# Swapping side chains on a minibinder for a GerMN domain protein

The target comes from a GerMN domain-containing protein of an unclassified Nocardioides: MLCLATAGCSDDSGADDDRLDLSDSPSSSPSGGASDDASSDAANPAEIPTTYRSVGLEFTKLPEATGAKREALETYVAYERGQRQLSRTAKLNPLITDNAAPSVVDVMTSTVAHLTSTDTRYSGIARISVDFDGFSARQAVLSLCTDATDLSLVTKGQKRPVEGRERVRGRATLSSTGGAWTLTDYTTLDESC

The starting minibinder has 63 residues: MPMKFPGNTIEFESIEELEQFRRTVRRQAAALAKSGKDPAALRRFQRLDRRVKAFIEELRREQ

The binder's N-terminal loop lies against target strand residues Y122, R160 and Y186 to T188. Its two helices meet a target helix that presents D106, V107, S110, T111 and H114.

All structures and outcomes here are computed, and none is measured. Each mutant is compared with the running best, initially the starting design.

## 1. G7E and F21I

The model says G7E with F21I greatly weakens the interface. Binder G7 normally shares a backbone hydrogen bond with target Y186, while F21, in the binder's first helix, rests on target S110 and H114. The mutant cannot be placed reliably. Crowding in the loop or loss of the ring could be responsible.

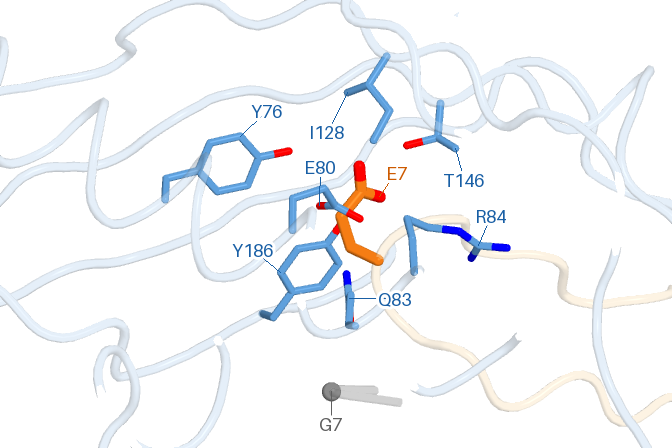
G7E overlaid on the earlier pose near target Q83, R84 and Y186, with the old side chain gray, the new one orange and target residues blue. Throughout, dashed lines are the polar contacts of just the one model drawn; the description keeps to bonds found in a majority of the models.

## 2. R44N

The R44N mutant is predicted to bind far worse. Arginine, in the binder's second helix, touches target P102 and forms a salt bridge with D106. The shorter, neutral asparagine meets target T109 instead, in a different pose. The charge pair may help hold the binder in position.

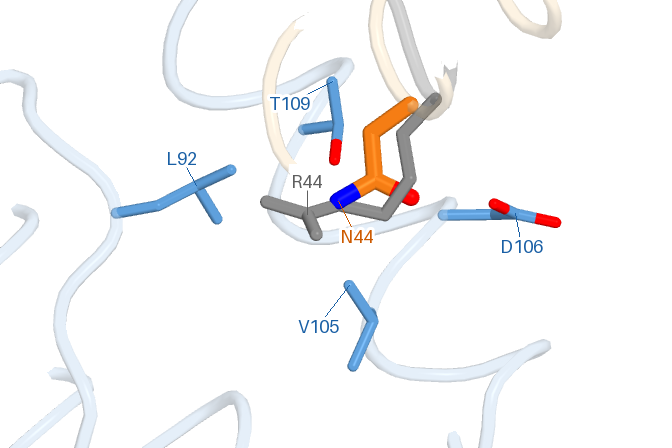
R44N near target D106 and T109, with the old binder overlaid on the new pose.

## 3. I10T and Q28R

I10T and Q28R in the binder sharply weaken predicted binding. Its loop residue I10 nestles among target T111, L115 and Y122, and its Q28 hydrogen-bonds to target S110 from the first helix. Threonine offers less hydrophobic surface, and arginine adds length and charge. No dependable pose emerges, and either swap could be at fault.

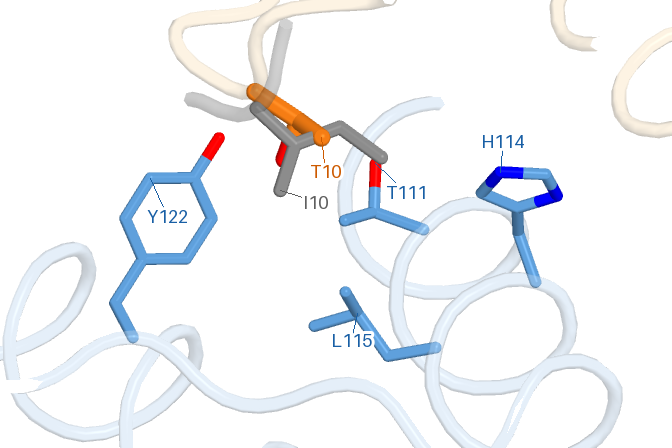
I10T among target T111, H114, L115 and Y122.

## 4. E13T and R44K

The computed outcome of E13T with R44K is a large loss of binding. Both swaps alter salt bridges: binder E13 pairs with target R160, and binder R44 with target D106. Threonine drops the charge, while lysine keeps it but lacks arginine's broad hydrogen-bonding tip. The mutant's placement is too uncertain to show what survives.

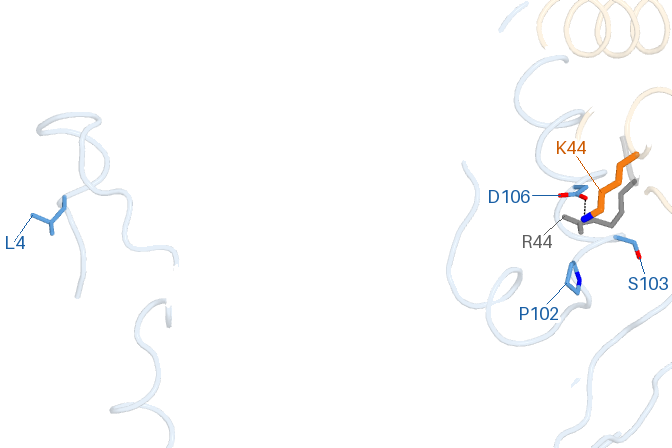
R44K near target P102, S103 and D106.

## 5. I10L and E13R

Given I10L and E13R, the binder is expected to bind worse. Leucine keeps isoleucine's neighbours and adds target H114, while arginine puts a positive charge beside target R160, replacing a salt bridge. The pose moves, and binder T9 loses its hydrogen bond to target R84. Repulsion is plausible, though leucine may contribute too.

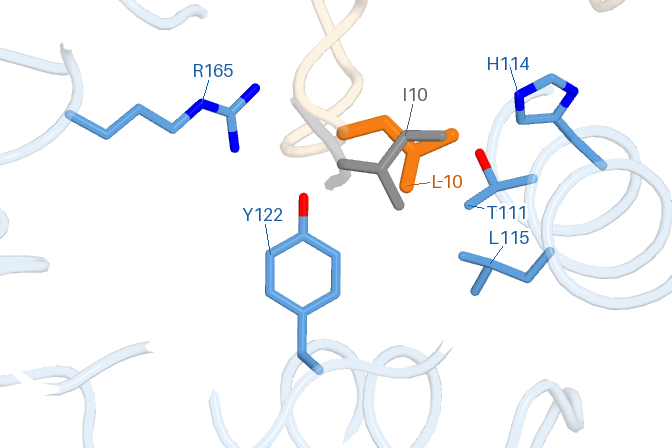
I10L near target T111, H114, L115 and Y122.

## 6. P2F and E11W

For P2F with E11W, the prediction is that binding improves. Tryptophan preserves the loop's backbone hydrogen bond to target Y122 and adds packing against Y122, A148, L151 and V162, a largely nonpolar patch suited to a big ring. Where binder P2 lay against target E163, phenylalanine only grazes R165 in the shifted pose.

Tryptophan looks the likelier contributor, but this pair cannot settle that. Both swaps are carried forward in the new running best.

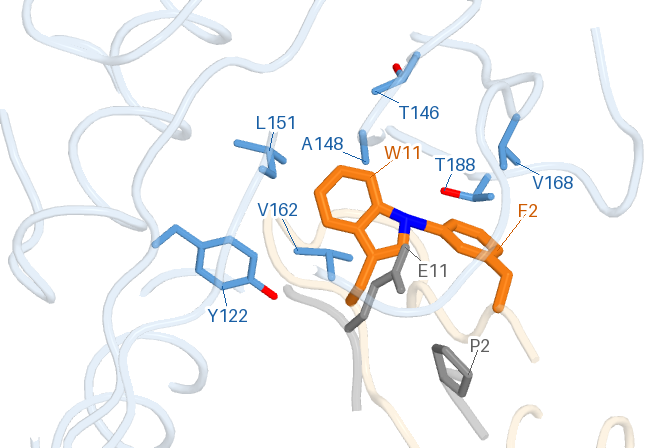
E11W and P2F with target Y122, A148, L151 and V162.

## 7. I10L

The model says I10L alone weakens the interface. Leucine again contacts target T111, L115 and Y122 and adds H114. Nearby, however, binder N8 loses packing with target T111, and binder T9 loses hydrogen bonds to target Q83 and R84. Isoleucine's branching close to the backbone may hold the loop in a better shape.

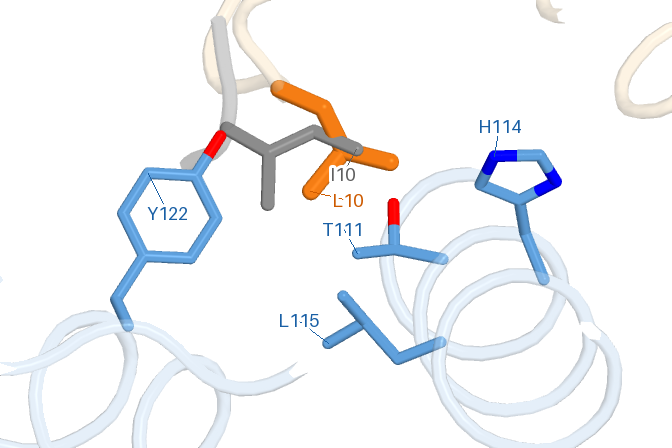
I10L among target T111, H114, L115 and Y122.

## 8. F2K

The F2K mutant binds far worse in the prediction. Lysine trades a faint contact with target R165 for a salt bridge with D190. The binder shifts, and its N8 leaves its packing with target V107 and T111 for M108. The new charge pair apparently does not repay the rearrangement of the loop.

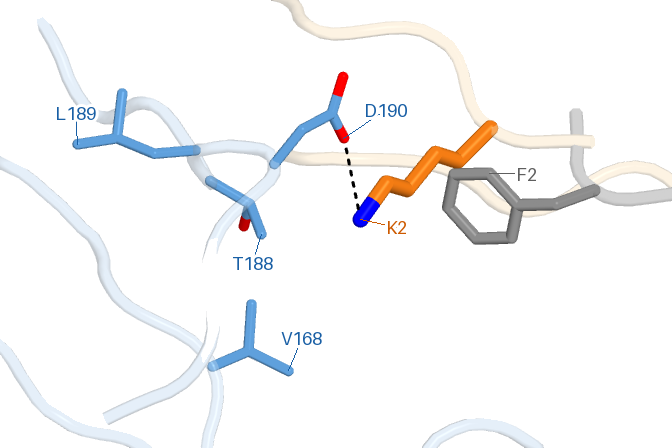
F2K near target V168 and D190, with the old binder overlaid on the new pose.

## 9. E17Y and L48N

E17Y and L48N together greatly weaken modelled binding. In the binder's first helix, E17 hydrogen-bonds to target H114; tyrosine bonds to target T155 and R160 instead as the pose shifts. In the second helix, polar asparagine barely reaches target V107, which leucine covered. Either lost contact could outweigh the new bonds.

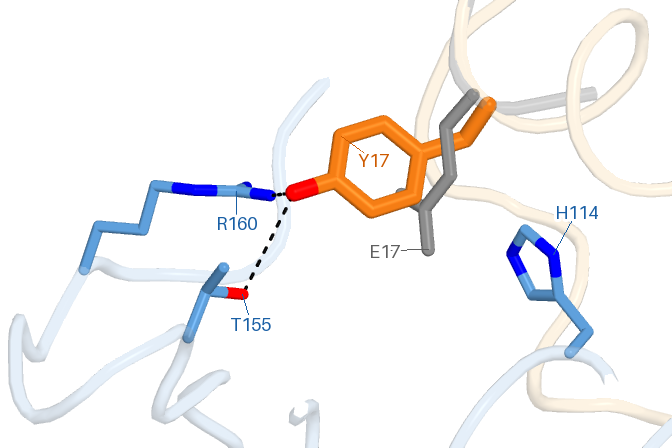
E17Y near target H114, T155 and R160, with the old binder overlaid on the new pose.

## 10. I10F and F21H

The predicted outcome of I10F with F21H is a steep loss of binding. Phenylalanine keeps target T111 and Y122 but leaves L115, reaching L86, S87 and M108. Histidine still meets target S110 and H114, though with a more polar ring. Excess bulk or added polarity might explain the loss; touching more residues does not ensure a better fit.

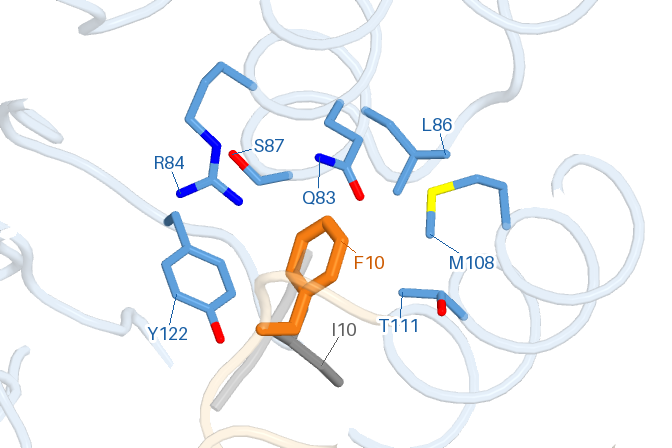
I10F among target L86, S87, M108, T111 and Y122.

## 11. P6Y and E17Y

With P6Y and E17Y, the binder is expected to bind much worse. Its P6 only brushes target Y186 and T187, whereas Y6 lies against target D185 and makes a backbone hydrogen bond with Y186. Binder Y17 loses glutamate's bond to target H114. Both mutants containing E17Y fare badly, which casts suspicion on that swap without isolating it.

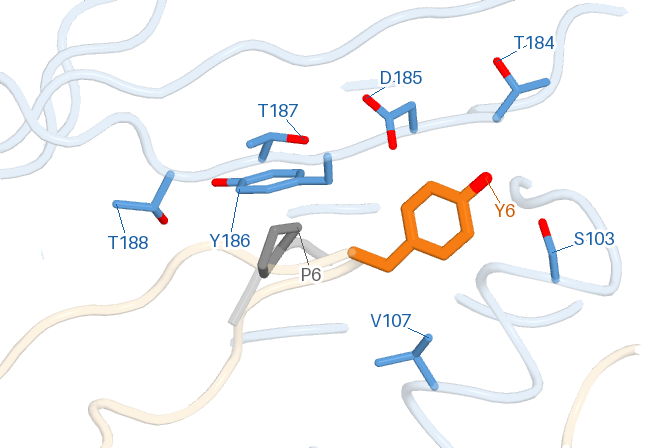
P6Y near target D185, Y186 and T187.

## 12. K4E

For K4E, predicted binding worsens greatly. Lysine skims target Y186 and T188, and glutamate just as lightly skims T187 and T188. The larger changes lie along the loop: the pose shifts, and binder G7 and N8 lose their respective hydrogen bonds to target Y186 and T111. Negative charge may be unwelcome beside this acidic stretch of the target.

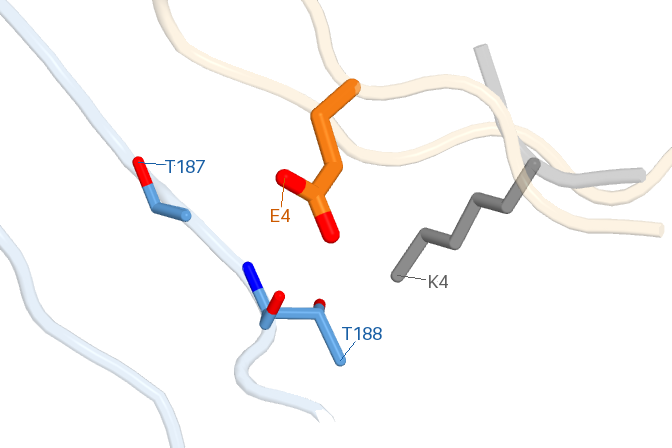
K4E near target T187 and T188, with the old binder overlaid on the new pose.

## 13. Q20E and F45L

The model says Q20E with F45L leaves the interface about as strong. Glutamate in the first helix touches target H114, as glutamine does. Leucine in the second keeps target D106 but gives up T109. These positions seem to tolerate related side chains, but the running best stays unchanged.

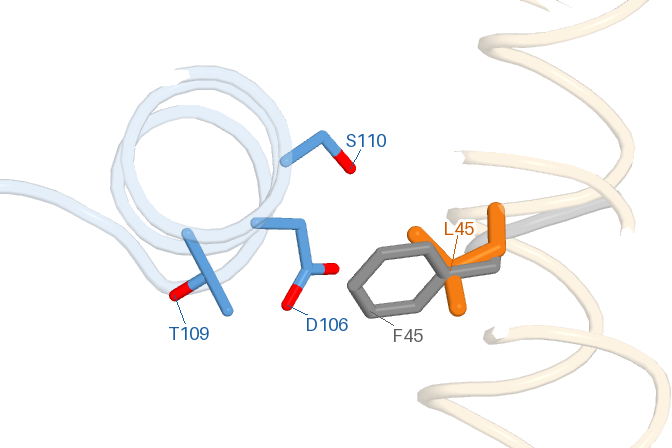
F45L near target D106, T109 and S110.

## 14. F21M

The F21M mutant is predicted to bind far worse. Methionine meets target S110 and H114 just as phenylalanine does, so the contacts do not explain the drop. Perhaps a flat, rigid ring supports the interface or the binder's own fold better than a flexible chain.

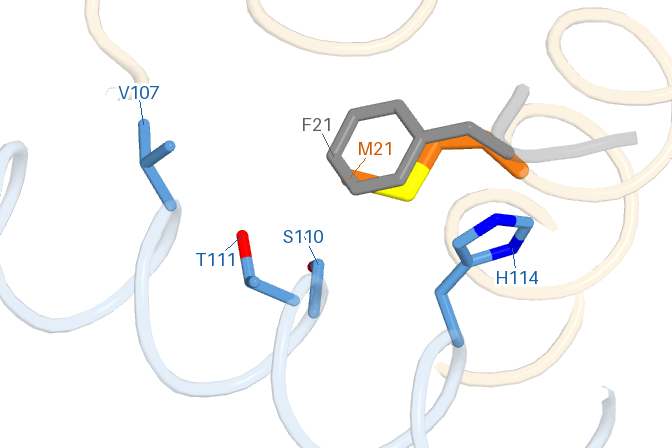
F21M near target V107, S110, T111 and H114.

## 15. W11E

W11E in the binder weakens computed binding. Restoring glutamate keeps the backbone bond to target Y122 but exchanges packing against Y122, A148, L151 and V162 for contact with R165. Binder T9 also loses hydrogen bonds. Because binder F2 stays, this reversal isolates a benefit from tryptophan, probably its burial of nonpolar surface.

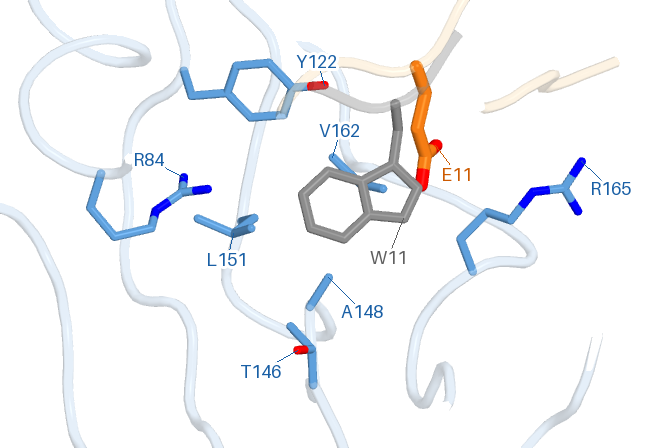
W11E with target Y122, A148, L151, V162 and R165.

## 16. K4I

The modelled outcome of K4I is a gain in binding. Where lysine hardly engages the target, isoleucine settles against target V168 and T188. Binder W11 also gains a hydrogen bond to the backbone of target R165. A branched hydrophobic side chain seems to suit this spot better than either charge. K4I joins the running best.

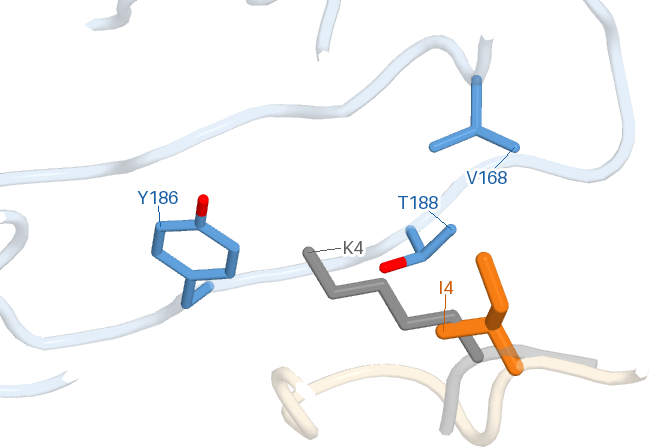
K4I near target V168, Y186 and T188.

## 17. I4T and F21V

Given I4T and F21V, the binder is expected to bind far worse. Threonine shrinks the hydrophobic surface facing target V168 and T188, and valine removes the ring facing target S110 and H114. No trustworthy pose results. The F21M outcome makes ring loss a reasonable suspect, but I4T may also cost something.

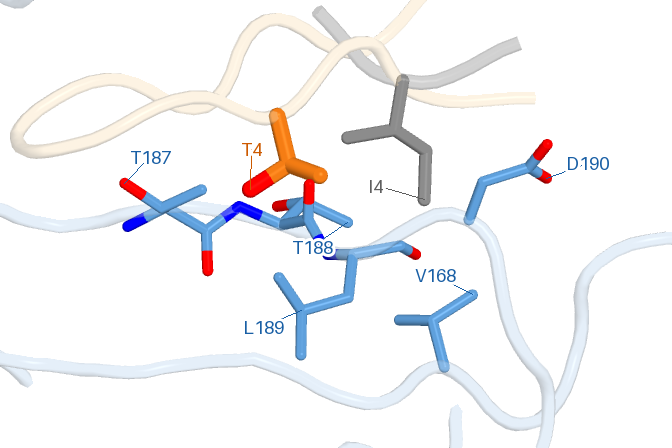
I4T overlaid on the earlier pose near target V168, T187 and T188.

## 18. R44E

For R44E, predicted binding falls sharply. Arginine lies against target P102 and S103 and pairs with D106; glutamate loses these contacts and brings a like charge close to D106. Together with R44N, this suggests that the salt bridge is important.

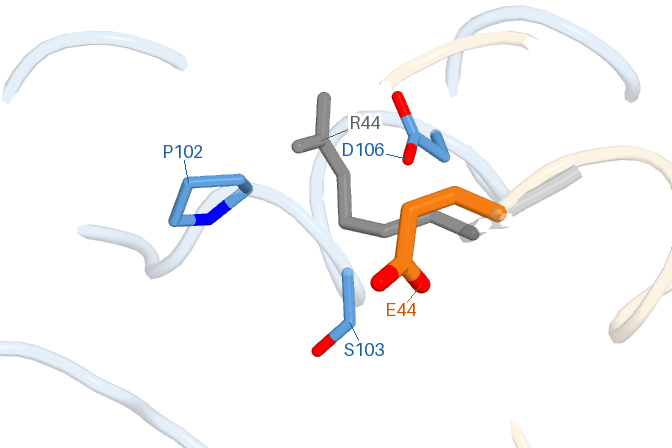
R44E near target P102, S103 and D106.

## The resulting design

The best design overall carries P2F, K4I and E11W, and is predicted to bind far better than the start: MFMIFPGNTIWFESIEELEQFRRTVRRQAAALAKSGKDPAALRRFQRLDRRVKAFIEELRREQ

Its interface is modelled with confidence, and binder F2 now lies against target L153, V162 and E163.

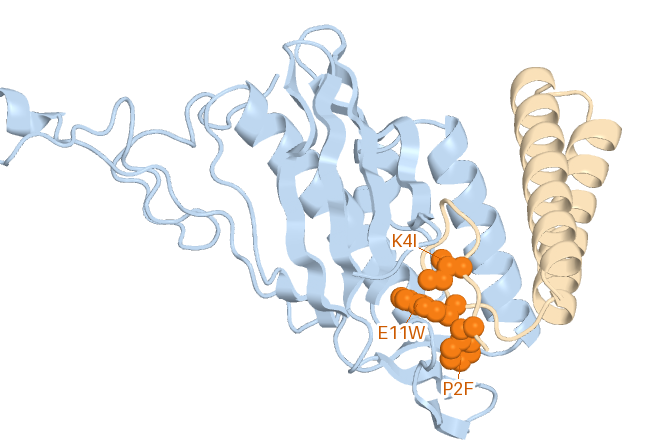
The final complex, with the target pale blue, the binder pale orange and the side chains changed by P2F, K4I and E11W as orange spheres.

## What this target wants from a binder

The predictions favor hydrophobic side chains along the binder's loop: W11 against target Y122, A148, L151 and V162, I4 against target V168 and T188, and phenylalanine over lysine at position 2. Shape matters too, with isoleucine preferred to leucine at binder position 10. Losing the hydrogen bonds of binder G7, N8 or T9 often accompanies weaker predicted binding.

On the binder's helices, the predictions favor aromatic F21 against target S110 and H114, and positive R44 opposite target D106. Evidence from paired swaps, which is less decisive, supports keeping binder E13 beside target R160, binder E17 bonded to target H114 and binder L48 on target V107. Binder positions 20 and 45 appear more forgiving.

They argue against charges at binder position 4, like charges facing target D106 or R160, and new contacts that come at the price of the loop's existing fit.